The starting design is a 63-residue minibinder that lies against a PemK-like protein from Bacillota and pairs with it, backbone to backbone, along two strands.

Target: MDLPRLVQSKDIHRGKIFYVALPYTQGRPFRFVEKDGQHEDLYRIIERPDGFEGVSEPETGKRRSESLEVVTGIKLRPCIIIQKDQYNHNEKYPFVVVLPIATLTKEHKQRPIFKRLIEHNDLDQFYYLGNDCYITVNDPKRVYKNTLFYVEGRLKIEESDIDMDELMMRFAECLAVKKIRSE

Starting binder: MPKRKRIVDLKLDDDSEAKREGNVLIIRLPDRQVLILQFDDDGNLKKAFIVQTPPGARIEIDE

Co-folded model of the target and the binder:
């Protein structure tokens, strides 16, 4: 069985592409972790759309909020590392910053912005990779290093073809940073 | 069609970042979080989620 392998810290470099365990927005009902009640260390996942309501104290009738542990849904998404290696290799720093990679749908290709992306690759919020794949430059994510998995030949993206200087200039433009140039 | 449940032990050895229980990967995250990846028999991702539990917890998941 060829399950995904967790990325080792030494392999985390700016410009590398990995699968990342990213949270996604869940619809109702929300899921929570609940203690079993009969077994000390056993928990289960339940659906409680109104589980954020507090409980009443028997003696006063006053309500107290209840701390609830929400289950966060996850998808594996390909992402490119944009954090510099000084932080990537710092063992006391558990985070990396990534940009997600998305696939153009047929509906996307009918929109002028995505036609421009494919034809000219000159937008600041996207970077076209070819083969209907693009980097969402204006959507940085800070994720744990322990959520990175090797792609292992599952993606047809050549990392060496990516112009990291151009990508980072687009990222800076998305944040309205004035150009900092070495003339 | 019966709905089967499985109990997964979320305890990891002190020096381990991850463990595998059959088709389930369990990854330690900061702040008492655990990433759980559940794969089908073909190795495709079936479900993935993060939970926060006390140390040494066991959790019931759908098989």
């Amino acid at each position: 069985m060829d399950l995904p392998r967790l990325v080792q810290s030494k392999d985390i470099h700016r410009g590398k592409i990995f699968y990342v365990a990213l949270p996604y927005t869940q619809g109702r009902p929300f899921r929570f972790v609940e203690k079993d009640g009969q077994h000390e260390d056993l928990y289960r996942i339940i659906e409680r759309p109104d589980g954020f309501e507090g409980v009443s104290e028997p003696e006063t009738g006053k309500r107290r909020s209840e701390s609830l542990e929400v289950v966060t849904g996850i998808k594996l998404r390909p992402c490119i590392i944009i954090q510099k290696d000084q932080y990537n290799h710092n063992e006391k720093y558990p985070f990396v910053v990534v940009l997600p990679i998305a696939t153009l749908t047929k509906e996307h290709k009918q929109r002028p912005i995505f036609k421009r992306l494919i034809e000219h690759n000159d937008l600041d919020q996207f970077y076209y990779l070819g083969n209907d794949c693009y980097i969402t430059v204006n959507d940085p994510k800070r994720v744990y290093k322990n959520t990175l998995f090797y792609v292992e030949g599952r993606l047809k993206i050549e990392e060496s073809d990516i112009d990291m200087d151009e990508l980072m200039m687009r990222f800076a433009e998305c944040l309205a940073v004035k150009k900092i140039r070495s003339e | 069609m019966p709905k089967r449940k499985r109990i997964v032990d979320l305890k990891l050895d002190d020096d381990s970042e991850a463990k595998r229980e059959g088709n389930v990967l369990i990854i330690r995250l900061p702040d008492r979080q655990v990433l759980i990846l559940q794969f089908d028999d073909d190795g495709n991702l079936k479900k993935a989620f993060i939970v926060q539990t006390p140390p040494g917890a066991r959790i019931e998941i759908d098989e």

The structures and binding outcomes here are all in silico predictions, not measurements. On the binder's fifth strand, Ala48 and Ile50 hydrogen-bond to target Ile74 and Thr72; on its sixth, Arg58 and Glu60 pair with target Asp41 and Tyr43. The binder's third and fourth strands cover target Leu3, Pro4 and the stretch from Tyr144 to Phe149. Each variant is compared with the baseline, the best design so far.

The binder bearing N23A/Q33L/V51E is predicted to engage the target far less tightly than the starting design does. Previously, binder Asn23 touched target Met1, Gln33 hydrogen-bonded to target Tyr144, and Val51 lay against target Val33 and Val71. The variant has no reliable pose, though a carboxylate between two valines is a plausible liability.

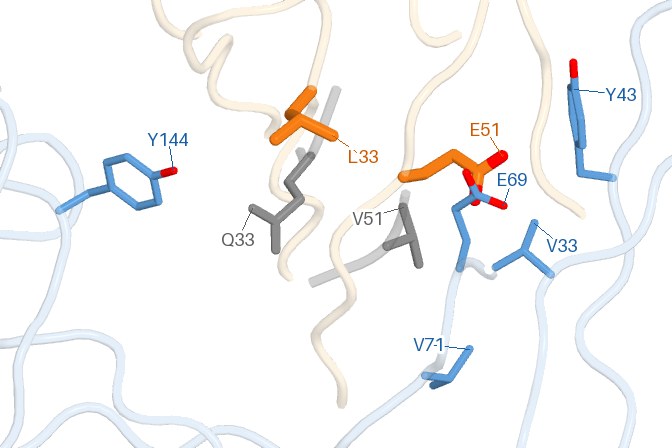
V51E and Q33L near target Val33, Val71 and Tyr144, with old side chains gray, new ones orange and target residues blue. Dashes in these pictures mark polar contacts in a single prediction; the text counts only contacts that most of the models share.

In the I50L/I59A variant, predicted recognition of the target is poorer. Binder Ile50 rested on target Ile74, and Ile59 on target Tyr43 and Ile45. Both substitutions remove a β-branched residue from a pairing strand, which may matter, but the pose is too uncertain to tell.

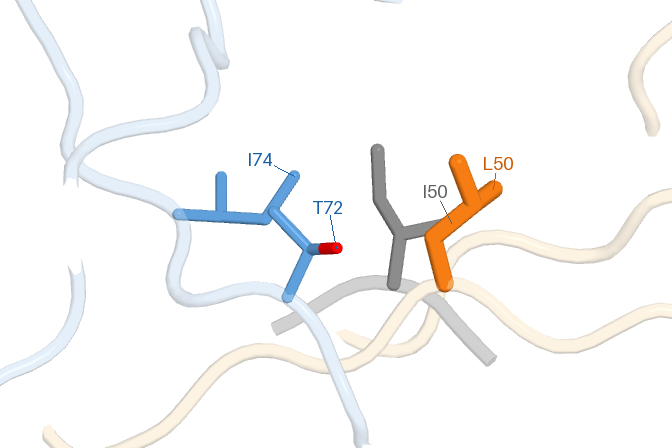
I50L beside target Thr72 and Ile74.

Binding-wise, the A48E/I59V variant is predicted to be impaired. It places a charged side chain where binder Ala48 met target Ile74 and shortens the hydrophobe at 59. Again, no dependable placement emerges to show which is responsible.

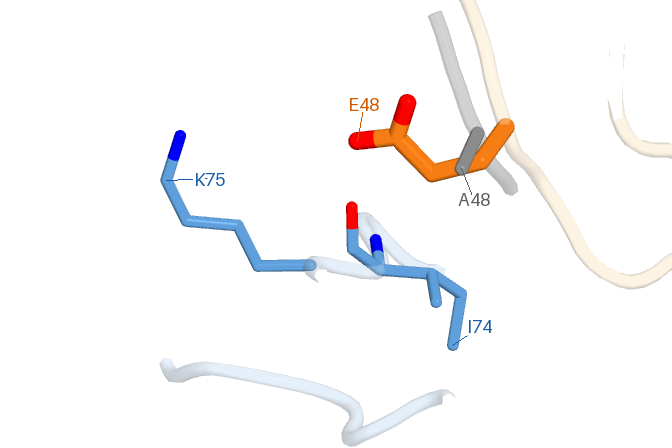
A48E beside target Ile74 and Lys75.

The binder is next changed by F39E/A48W, and the expected result is weaker binding. Binder Glu39 keeps target Leu3 but loses Pro4. Trp48 reaches target Ile74 and Lys75 and still bonds to the Ile74 backbone, but the main-chain pairing is gone. New polar contacts with target Tyr144 and Glu69 apparently do not compensate.

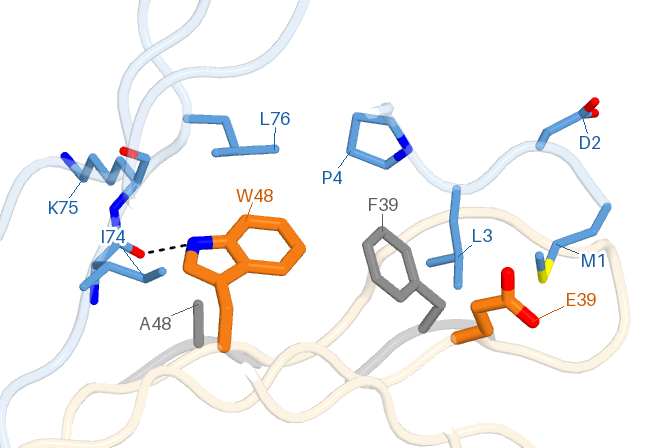
A48W and F39E with target Leu3, Pro4, Ile74 and Lys75.

T53L/E60I is predicted to improve binding, and it becomes the baseline. Binder Thr53 only grazed target Val33, whereas leucine settles against both Val33 and Tyr43. Ile60 retains the backbone bond to target Tyr43 and the contact with Arg44, adding Asp36 and Leu42. Extra nonpolar burial is a likely explanation, though either substitution could supply it.

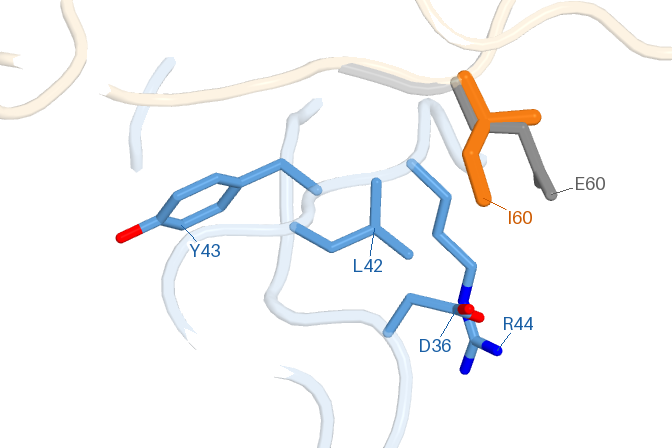
E60I among target Asp36, Leu42, Tyr43 and Arg44.

In the R20G/A48E/P54A variant, the modelled interaction is weakened. Binder Gly20 all but releases target Leu3, Ala54 leaves target Tyr43, and Glu48 touches target Ile74 without pairing to its backbone. Contacts from binder Leu29 and Gln33 also lapse, so the damage is widespread.

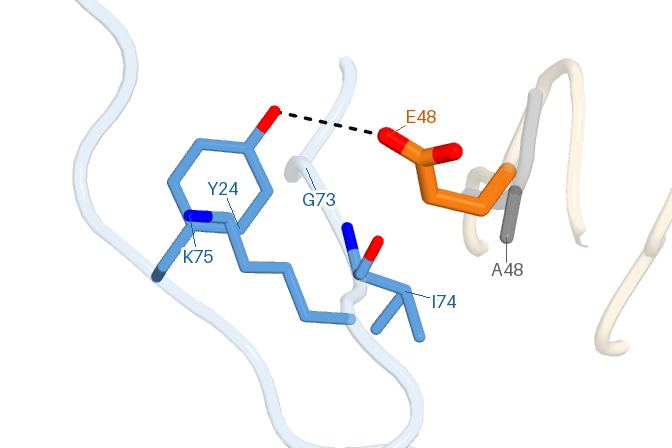
A48E near target Tyr24, Gly73, Ile74 and Lys75.

The binder bearing A48G/Q52R is predicted to engage the target more tightly than the baseline, and replaces it. Binder Gly48 gives up side-chain contact with target Ile74 but keeps the backbone bond, while Arg52 turns a glancing contact with target Glu69 into a salt bridge. Binder Phe39 and Leu45 gain target Leu76 and Lys75, respectively, although contacts with target Asn146 and Phe149 thin out. Both a closer fit and the charge pair may contribute.

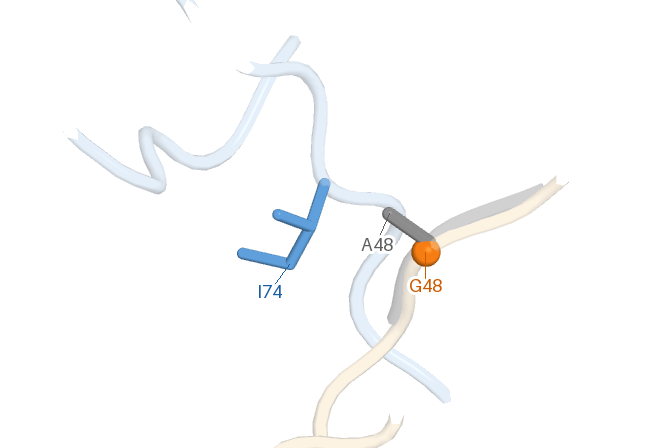
A48G opposite target Ile74.

In the R20N/G48E/I50A variant, computed recognition is much poorer. Binder Asn20 scarcely reaches target Leu3, while the smaller Ala50 keeps its partners. Glu48 contacts target Ile74 and Lys75 but forfeits the backbone pairing, and the newly gained contacts of binder Phe39 and Leu45 disappear. A long side chain at 48 may prop the strands apart.

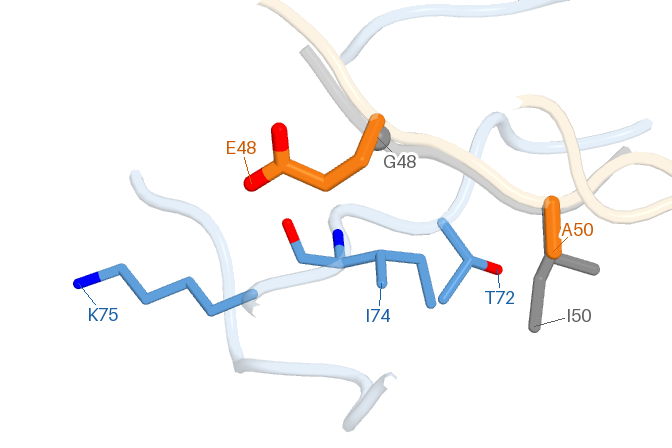
I50A and G48E with target Thr72, Ile74 and Lys75.

Binding-wise, the F39W/R58Q variant is predicted to be essentially unchanged, so the baseline stays. Binder Trp39 picks up target Phe149 as Ile27 loses it. Gln58 drops the salt bridge and hydrogen bond that arginine now makes with target Glu40, but still pairs with Asp41 and Tyr43, suggesting that backbone matters more than charge here.

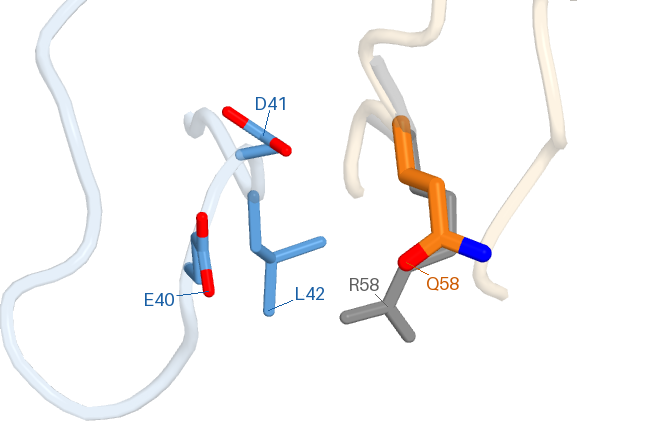
R58Q beside target Glu40, Asp41 and Leu42.

The binder is then changed by A18S/I50Q; predicted binding is enhanced, and both substitutions are kept. Binder Ser18 is as marginal to target Leu6 as alanine was, and Gln50 preserves the bond to target Thr72 and the contact with Ile74. Binder Ile27 loses target Phe149. These contacts do not explain the gain.

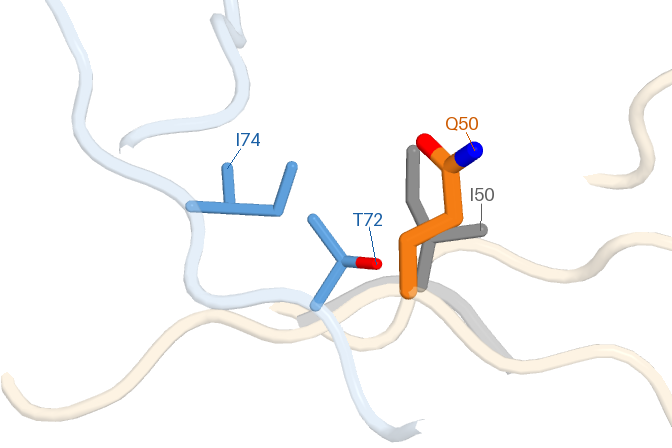
I50Q beside target Thr72 and Ile74.

F49L/I60E is expected to make little difference to binding and is not adopted. Binder Leu49 holds target Val71 but loses Ile45. Glu60 trades target Leu42 for Arg44 with its backbone bond intact, and binder Lys47 comes near the like charge of target Arg31. Unless opposing effects cancel, position 60 need not be hydrophobic.

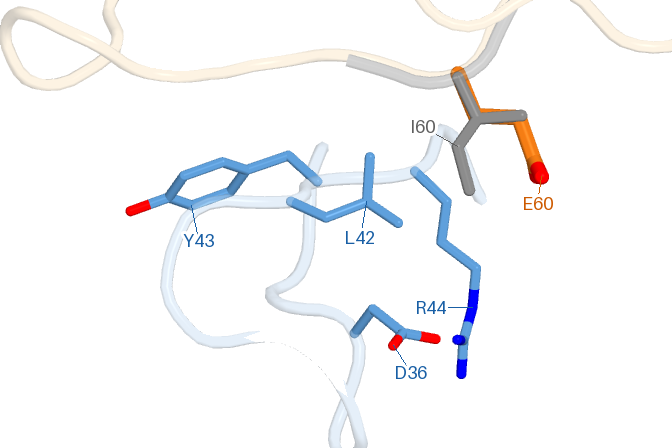
I60E among target Asp36, Leu42, Tyr43 and Arg44.

In the G43S/L53K/R58P variant, the predicted interaction is weakened. Binder Ser43 gains a hydrogen bond to the backbone of target Asp2, but Lys53 abandons target Val33 and Tyr43 for Glu69. Pro58, lacking an amide hydrogen, loses the pairing with target Asp41. Either loss could outweigh the scattered new contacts.

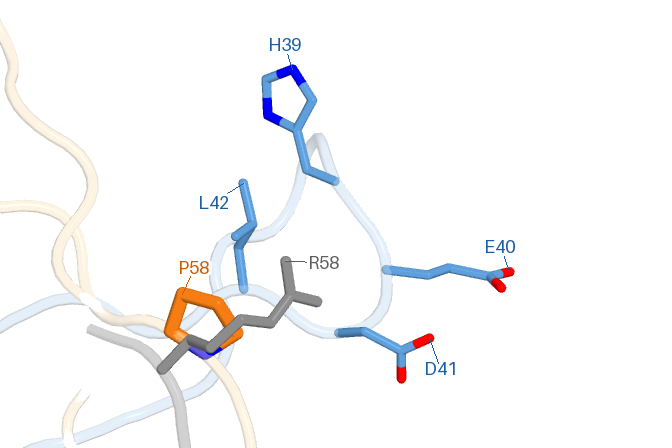
R58P near target His39, Glu40, Asp41 and Leu42.

The binder bearing L25I/L35I/F49L is predicted to engage the target more tightly, and becomes the baseline. Binder position 25 shifts from target Phe149 to Leu3, Ile35 largely withdraws from target Ala21, Ile74 and Thr147, and Leu49 again keeps only target Val71. Meanwhile binder Ile27 exchanges target Leu6 for Phe149, Leu37 reaches target Ile74, and Glu17 bonds to target Asn146. The benefit seems to lie in collective repacking.

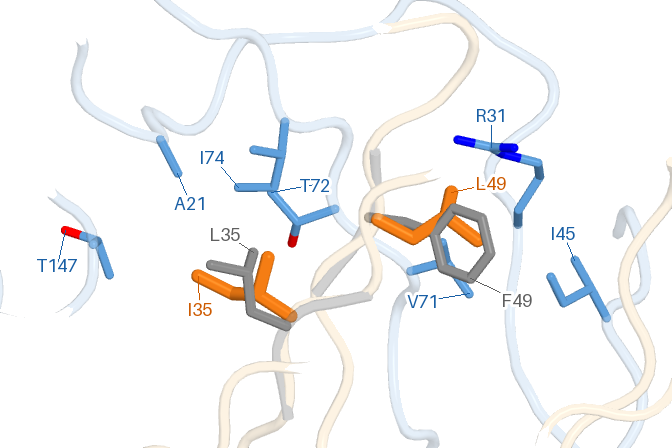
F49L and L35I with target Ala21, Ile45, Val71, Ile74 and Thr147.

In the P30L/G48Y variant, predicted recognition is far poorer. Binder Leu30 meets target Tyr144 as proline did. Tyr48 spreads over target Tyr24, Gly73 and Ile74, yet the backbone pairing is lost, along with binder Leu45's contact with target Lys75. That makes position 48 the likelier cause.

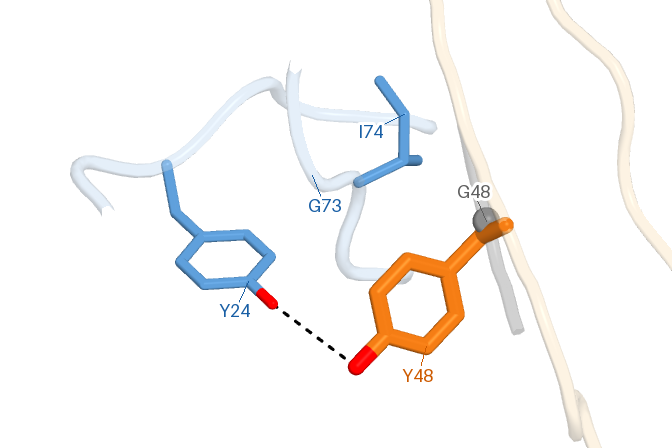
G48Y against target Tyr24, Gly73 and Ile74.

Binding-wise, the L29N/V51I variant is predicted to be impaired. Binder Asn29 stays on target Tyr144 and bonds to Asn146, but Arg28 loses its own backbone bond to that asparagine. Ile51 adds target Val71 to Val33, while neighbouring binder Arg52 loses its salt bridge to target Glu69. The new contacts may be worth less than those they displace.

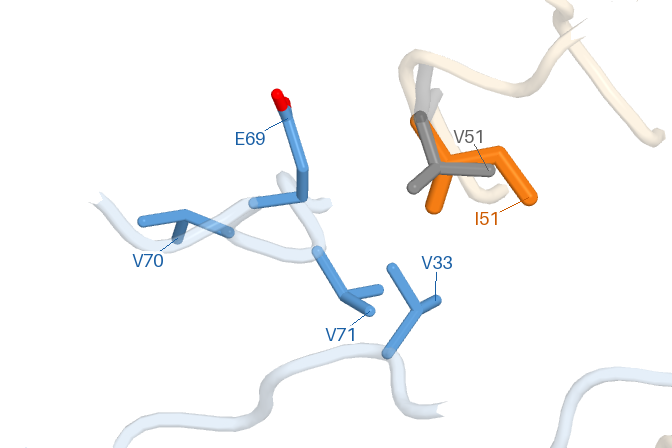
V51I near target Val33, Glu69, Val70 and Val71.

The binder is changed by R28H/Q50E, with no net effect expected on binding, so the baseline stands. Binder His28 keeps the bond to target Asn146, and Glu50 keeps target Thr72 and Ile74. Both positions hydrogen-bond through their main chain, which probably accounts for the tolerance.

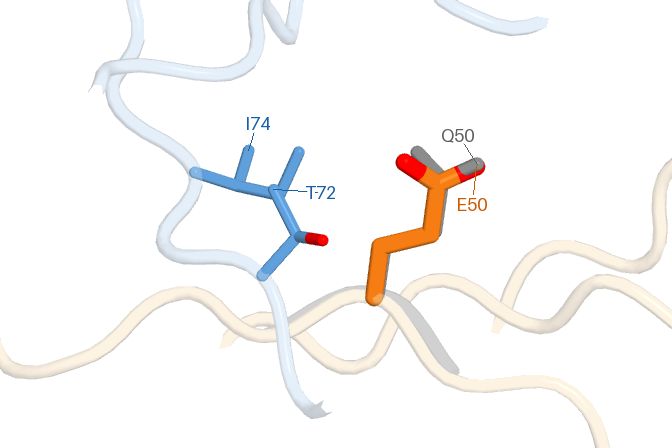
Q50E beside target Thr72 and Ile74.

R20Y/G48N is predicted to impair binding severely. Binder Tyr20 extends from target Leu3 to Leu6 and bonds to the backbone of Pro4 and Leu6. Asn48 bonds to the backbone of target Ile74, but at the expense of main-chain pairing. Binder Ile7, Glu17 and Leu45 also lose contacts, consistent with a disturbed fit.

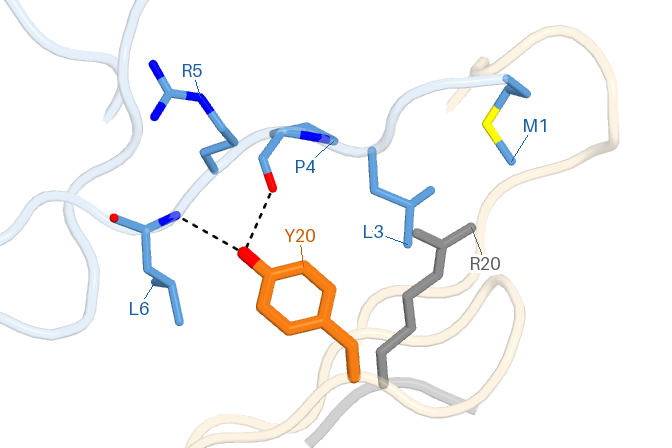
R20Y along target Leu3, Pro4, Arg5 and Leu6.

The best design therefore carries A18S/L25I/L35I/A48G/F49L/I50Q/Q52R/T53L/E60I. It is predicted to bind far better than the start, with a confidently modelled interface.

Final binder: MPKRKRIVDLKLDDDSESKREGNVIIIRLPDRQVIILQFDDDGNLKKGLQVRLPPGARIIIDE

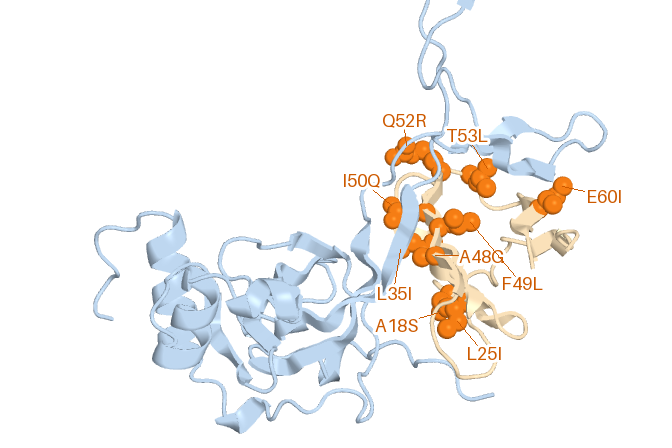
The final complex, with the target pale blue, the binder pale orange and side chains that differ from the start as orange spheres.

For this target, the predictions favor preserving both strand pairings: binder 48 and 50 with target Ile74 and Thr72, and binder 58 and 60 with target Asp41 and Tyr43. Position 48 appears to want glycine or alanine. Every variant with something larger there fared worse, although each carried other substitutions too. Positions 28, 50, 58 and 60 accept polar side chains, provided the backbone bonds survive, so proline at 58 is best avoided.

Around that framework, the models favor aliphatic residues at binder 51, 53 and 59 for target Val33, Tyr43 and Ile45, and arginine at 52 for target Glu69. They also favor an aromatic at 39 for target Leu3, Pro4 and Leu76, with hydrophobes at 27, 29 and 37 for target Tyr144 and Phe149. Charges at 39, 51 or 53 look risky, as does any added contact that costs a main-chain hydrogen bond.